Side-chain replacements in a nanobody against an ANR family transcriptional regulator

The target is an ANR family transcriptional regulator: MVIKAKNLQDAEELLHSGISKVELAYDIGSDDFFRLATHWCDRGARITKGHRHFVVQMKSFAIPPNH

The starting nanobody, numbered sequentially along its chain: QVQLVESGGGLVQPGGSLRLSCAASGFGVTFSNFNLFGWFRQAPGQGLEAVAAILVGDGYPYYADSVKGRFTISRDNSKNTLYLQMNSLRAEDTAVYYCAAMGGYLPGRPRPEVYWGQGTLVTVSS

Folding the sequences together gives this model.
Amino acid sequence: MVIKAKNLQDAEELLHSGISKVELAYDIGSDDFFRLATHWCDRGARITKGHRHFVVQMKSFAIPPNH
Amino acid sequence: QVQLVESGGGLVQPGGSLRLSCAASGFGVTFSNFNLFGWFRQAPGQGLEAVAAILVGDGYPYYADSVKGRFTISRDNSKNTLYLQMNSLRAEDTAVYYCAAMGGYLPGRPRPEVYWGQGTLVTVSS
């Protein structure tokens, strides 16, 4: 499931909350892009380019069993 | 271990051109291990500034506004080499330029790391 972010604050909140796939559904500025990329790629993100926007995807972790 | 070595820096007059290279090497290292590569720079007394990035898979580039239209990032995956073509150089482009490899998952590593080169000096002066 891809969640769309409308600005940098929205993207950061979604990623920090554990959303694993976030589309940067806006024209991200270069300073914001590089800051986001350097921070999140060091933490397991991969960035791809969709049709119009960049997508930030965190590495999936196994869902922990409740037991 | 990943080794990144920059080259191509030097002294150039305003309006001139330089081409920087960054060669990646190490046991088990290929560009396809990484998500993206970037060029960063640091002028004397300043913080680190991002210059350009390229997505390794499809080669999609992204540039800082200050260099857009003047610099071109590219890569040659078969040579594990990243390039930065710098045209129409200005005095404010004077800096040490670093390449970085980002988002890589390497054999035997539990998590990705960012790897940096040692830097190459570019001086733009009359």
């Amino acid at each position: 499931m891809v969640i769309k972010a409308k600005n940098l604050q929205d993207a950061e909140e979604l990623l920090h909350s554990g959303i694993s796939k976030v589309e940067l559904a806006y024209d991200i500025g270069s300073d914001d892009f590089f800051r986001l990329a350097t921070h999140w790629c060091d933490r397991g993100a991969r960035i791809t380019k969709g049709h119009r926007h960049f997508v930030v995807q965190m590495k999936s972790f196994a869902i922990p069993p409740n037991h | 271990q990943v080794q990144l070595v920059e080259s191509g820096g030097g002294l150039v007059q305003p309006g001139g051109s330089l081409r920087l290279s960054c060669a990646a090497s190490g046991f088990g290292v290929t560009f396809s291990n990484f998500n993206l590569f970037g060029w960063f720079r640091q002028a004397p007394g300043q913080g680190l500034e991002a210059v350009a990035a390229i997505l390794v898979g499809d080669g999609y580039p992204y540039y800082a506004d200050s260099v857009k239209g003047r610099f071109t990032i590219s890569r040659d995956n078969s040579k594990n080499t990243l390039y930065l073509q710098m045209n129409s150089l200005r005095a404010e482009d004077t800096a040490v330029y670093y390449c970085a490899a980002m988002g890589g998952y390497l054999p035997g590593r539990p998590r990705p790391e960012v790897y940096w080169g040692q830097g190459t000096l570019v001086t733009v002066s009359s």

Every structure and every effect on binding described here is a computed prediction, not a measurement.

Q: In the nanobody's CDR1, N35 rests against target R46 and I47 and hydrogen-bonds to the I47 backbone. What does N35Q do?

A: The mutant is predicted to bind more weakly than its parent, the best design so far, and is set aside. Its pose is uncertain, but glutamine's extra methylene may carry the amide past its backbone partner.

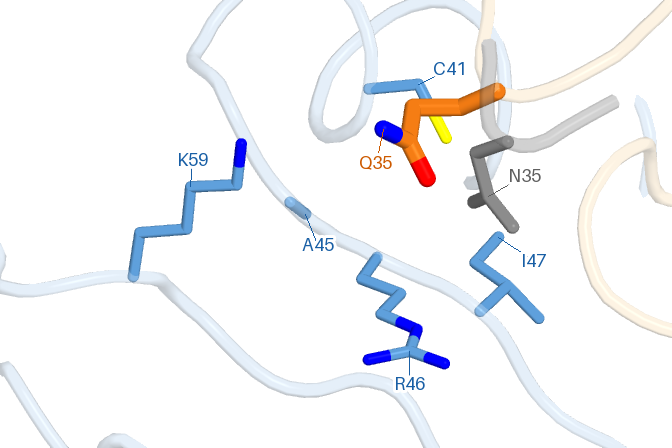
N35Q with target C41, A45, R46, I47 and K59, showing the old side chain in gray, the new in orange and target residues in blue. Each close-up shows one of several predicted models, with close polar atoms joined by dashes; the discussion ignores those that don't recur across predictions.

Q: R111 in CDR3 only grazes target D42. How does R111Y fare?

A: This replacement is predicted to be neutral and is not kept. The tyrosine brushes target P64 and H67, so neither side chain seems to contribute much.

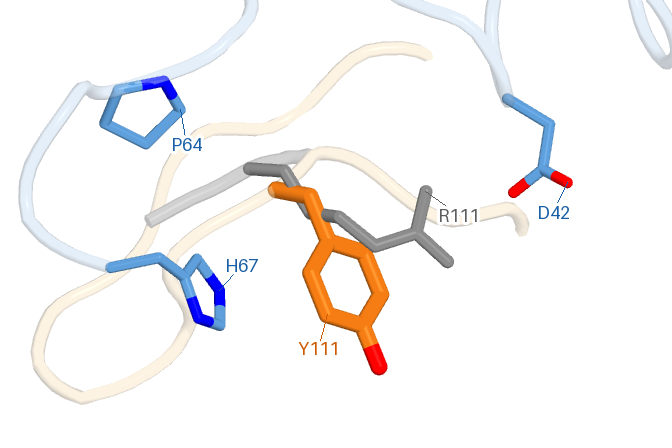
R111Y with target D42, P64 and H67.

Q: The nanobody's F34, in CDR1, makes marginal contact with target R46. What follows from F34N?

A: It is predicted to be deleterious, and the parent stays. The mutant cannot be placed reliably, and so slight a contact does not explain the loss. The ring may instead support the shape of CDR1.

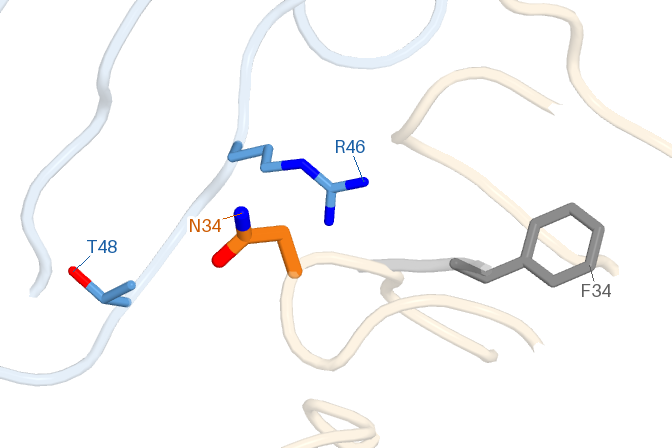
Nanobody F34N, laid onto the parent's pose, with target R46 and T48.

Q: Y60 in CDR2 lies against target K49 and F54. What is the effect of Y60E?

A: Glutamate is predicted to destabilize the complex, so Y60 remains. No dependable pose emerges. Although a carboxylate could pair with lysine, this site probably prefers a ring that covers target F54 and the hydrocarbon part of K49.

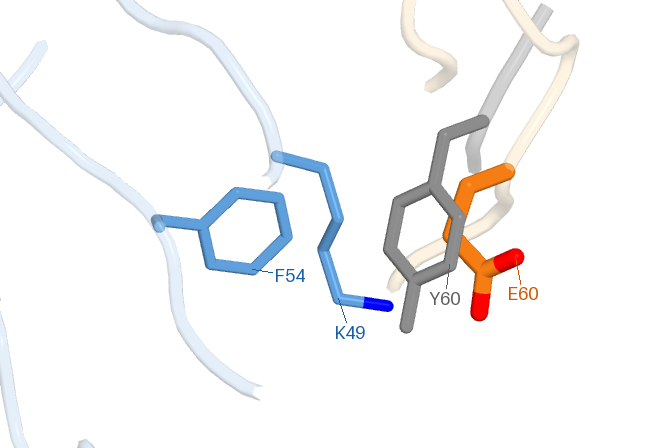
Y60E with target K49 and F54.

Q: Y62 in CDR2 hydrogen-bonds to the backbone of target I28 and S30 and contacts G29, S30, F33, F34 and F54. What about Y62H?

A: Weaker binding is predicted, and the mutant is dropped. Its contacts are unresolved, but the smaller, more polar histidine probably cannot both cover the target's phenylalanines and reach the backbone.

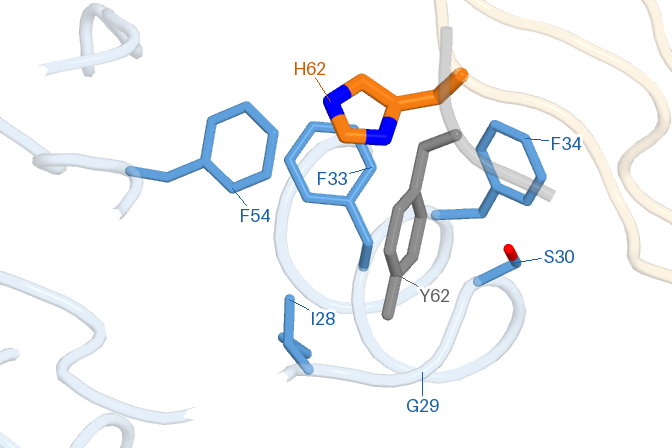
Y62H with target I28, G29, S30, F33, F34 and F54.

Q: N33 in CDR1 lightly touches target R46. What does N33D change?

A: The mutant is predicted to bind about as well as the parent, which is retained. With no trustworthy pose, there is no evidence that aspartate forms a salt bridge to the arginine.

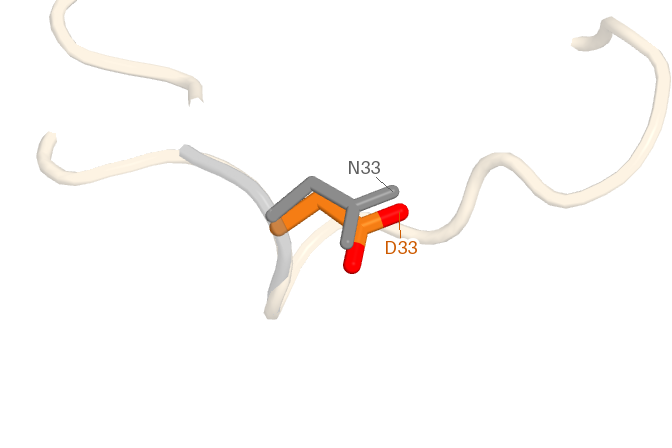
N33D, with no target residue close enough to draw.

Q: V114 in CDR3 just reaches target D42. How does V114T compare?

A: It is predicted to be beneficial and becomes the parent. T114 hydrogen-bonds to target D42 through both backbone and side chain. Threonine is close to valine in shape, but its hydroxyl suits a carboxylate. That gain apparently outweighs the loss of a backbone hydrogen bond from nanobody G103 to target R46 and of packing between nanobody P112 and target G44.

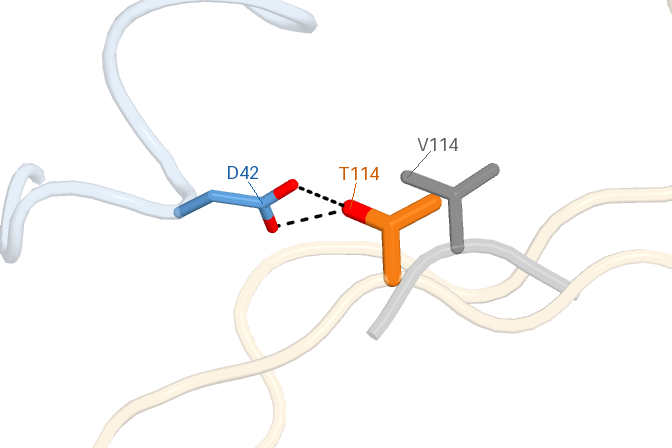
V114T with target D42.

Q: G28 in CDR1 has no consistent contact with the target. What happens with G28T?

A: The predicted effect is neutral, and glycine stays. Threonine also finds no lasting partner, probably because the position lies outside the interface.

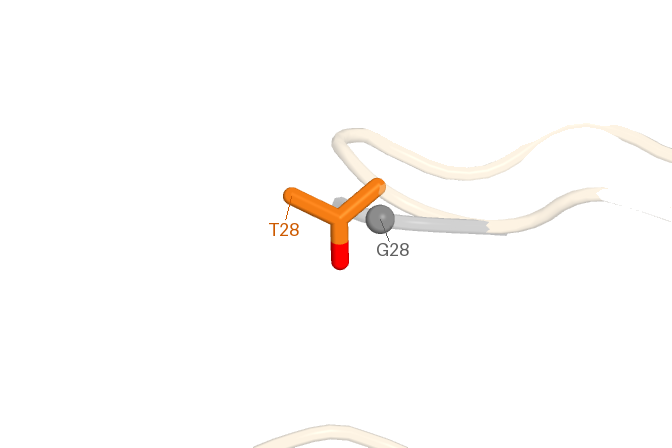
G28T, with no target residue near enough to show.

Q: G57 in CDR2 likewise has no consistent target contact. What happens with G57A?

A: This mutant is predicted to bind far more tightly and takes over as parent, carrying V114T with it. A57 lightly touches target R46, I47 and T48. Nanobody N35 trades its hydrogen bond to the target I47 backbone for bonds to the G44 and A45 backbone, and now meets C41. Nanobody L36 and F40 lose contact with target F33 and F34, respectively. The methyl group's own contacts seem too slight for such a gain, so alanine may stiffen CDR2 and help reseat the nanobody.

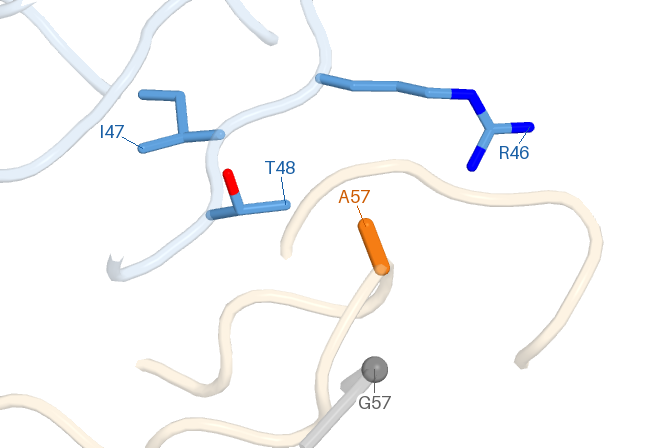
G57A with target R46, I47 and T48.

Q: In this parent, P112 in CDR3 sits against target R43 and G44. What does P112K do?

A: Lysine is predicted to be deleterious and is not adopted. It keeps the contact with target G44 but loses R43. Nanobody N35 shifts a hydrogen bond from the backbone of target G44 to that of C41, and nanobody L36 gains target T38. Placing a positive charge beside the arginine may account for the cost.

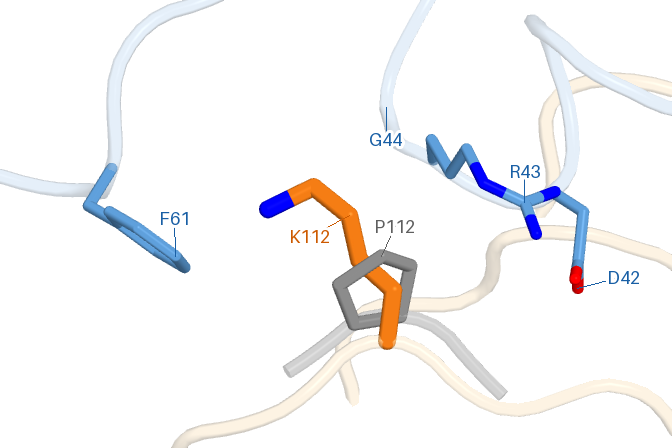
P112K with target D42, R43, G44 and F61.

Q: L36 in CDR1 nestles against target A37 and C41. How does L36Q fare?

A: It is predicted to destabilize the complex greatly, so leucine stays. Q36 retains only target C41, while nanobody F40 loses target T38 and nanobody Y62 loses its packing against target S30 and F54. A polar amide probably suits this nonpolar helix surface poorly and unsettles neighboring contacts.

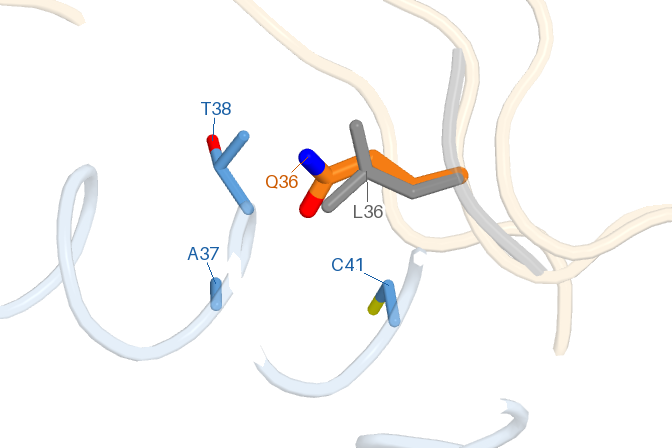
L36Q with target A37, T38 and C41.

Q: G103 in CDR3 skims target C41 and D42. What is the result of G103K?

A: Much weaker binding is predicted, and the parent stands. The mutant has no reliable pose. Despite the nearby acid, there may be no room for lysine, or the loop may need a backbone shape that favors glycine.

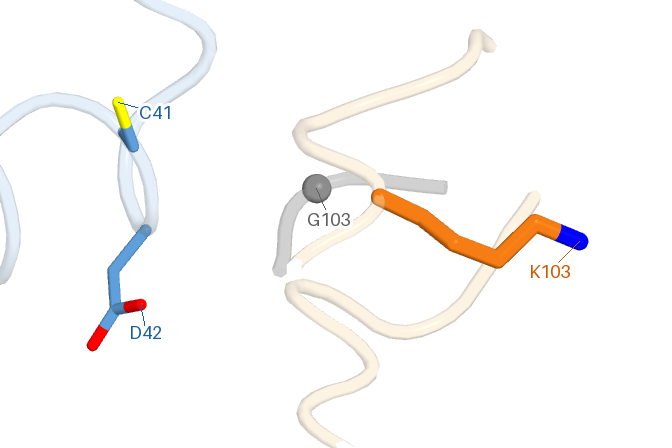
G103K with target C41 and D42.

Q: D58 in CDR2 contacts target T48 and hydrogen-bonds to the K49 backbone. What about D58T?

A: The replacement is predicted to be strongly deleterious and is discarded. Where threonine sits is unclear, but its branched, uncharged side chain probably cannot reproduce the carboxylate's bond to the target strand.

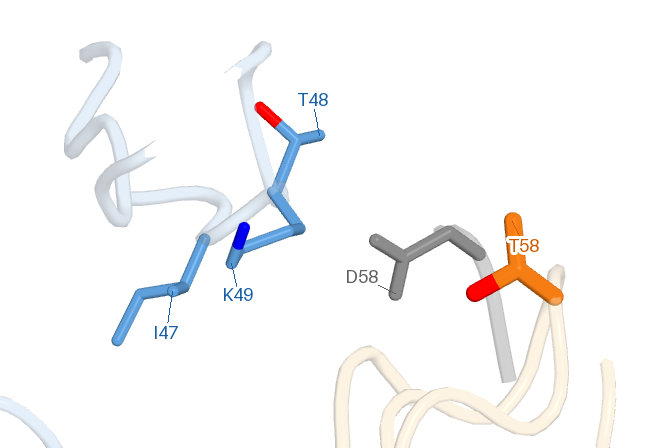
D58T with target I47, T48 and K49.

Q: Y105 in CDR3 leans on target G44 and K59. What does Y105L change?

A: Predicted binding is essentially unchanged, and tyrosine is retained. Leucine settles against target F61 instead, which nanobody P112 now also touches. One set of contacts may simply compensate for the other.

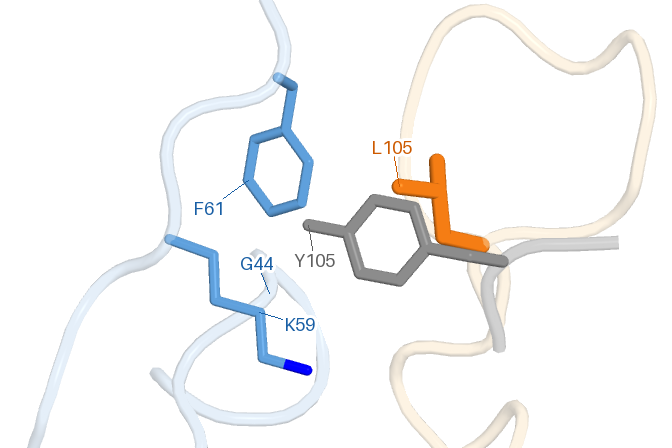
Y105L with target G44, K59 and F61.

Q: Nanobody P112 still rests on target R43 and G44. How does P112L compare?

A: Leucine is predicted to be neutral and is not carried forward. It keeps target R43, while nanobody positions 35, 105 and 112 all lose contacts with target G44. New hydrogen bonds join nanobody N35 to target R46 and the C41 backbone, and the nanobody S32 backbone to target R46. Since leucine is tolerated, lysine's penalty more likely reflects its charge than the loss of proline.

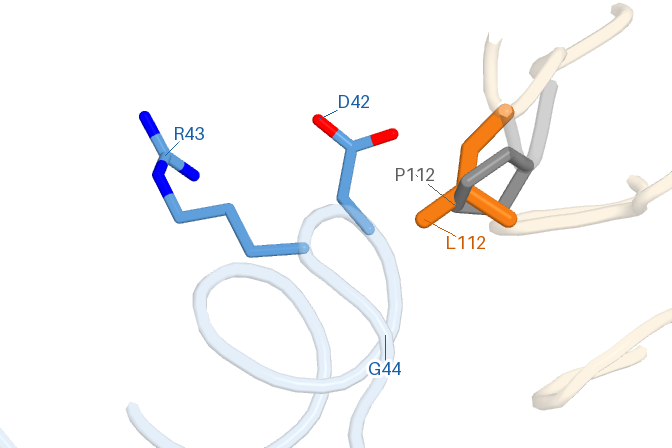
P112L with target D42, R43 and G44.

Q: M102 in CDR3 lies against target T38. What is the effect of M102F?

A: Phenylalanine is predicted to stabilize the complex and is kept. It spans target T38, C41 and D42, suggesting that a broad, rigid ring covers this helix better than methionine does. Nanobody L36 gains target T38, nanobody N35 moves a hydrogen bond from the backbone of target G44 to that of C41, and the nanobody D65 backbone loses its bond to target S30.

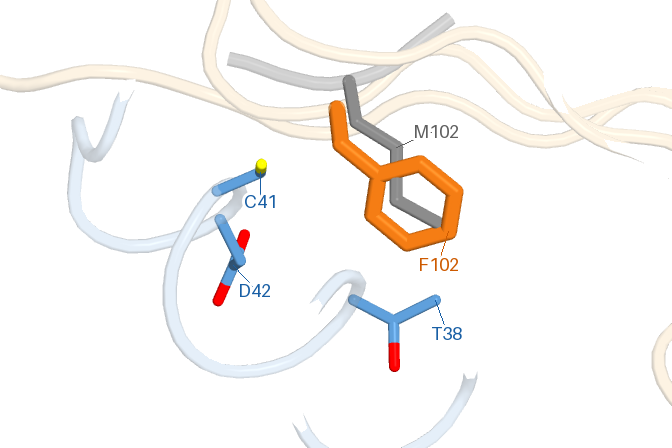
M102F with target T38, C41 and D42.

The best design overall combines V114T, G57A and M102F. Its interface is modelled with confidence, and it is predicted to bind far more tightly than the starting nanobody.

Its sequence is: QVQLVESGGGLVQPGGSLRLSCAASGFGVTFSNFNLFGWFRQAPGQGLEAVAAILVADGYPYYADSVKGRFTISRDNSKNTLYLQMNSLRAEDTAVYYCAAFGGYLPGRPRPETYWGQGTLVTVSS

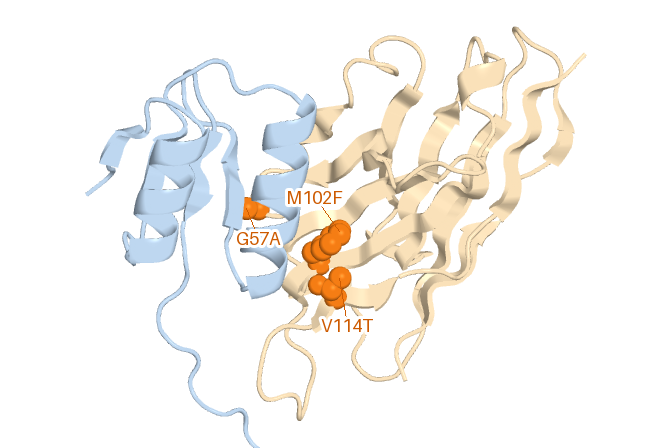
The whole final complex, with the target in pale blue, the nanobody in pale orange and side chains that differ from the start as orange spheres.

The predictions favor a binder that covers the target's phenylalanines and the adjoining helix with aromatic and nonpolar side chains. In CDR2, that means tyrosines at 60 and 62, which together with L55 cover target F33, F34 and F54. Along the helix from target A37 to D42, it means leucine at nanobody position 36 and phenylalanine at 102.

Around this packing, the predictions favor short polar side chains on the nanobody: N35 and D58 for the target backbone, and T114 for target D42. Small residues suit two other positions, with alanine preferred at 57 and glycine at 103. Nanobody positions 28, 33, 105 and 111 tolerate the replacements tried, without predicted gain. The changes to avoid in the nanobody are lengthening N35, putting threonine at 58, exchanging F34, L36, Y60 or Y62 for more polar residues, and introducing lysine at 103 or 112.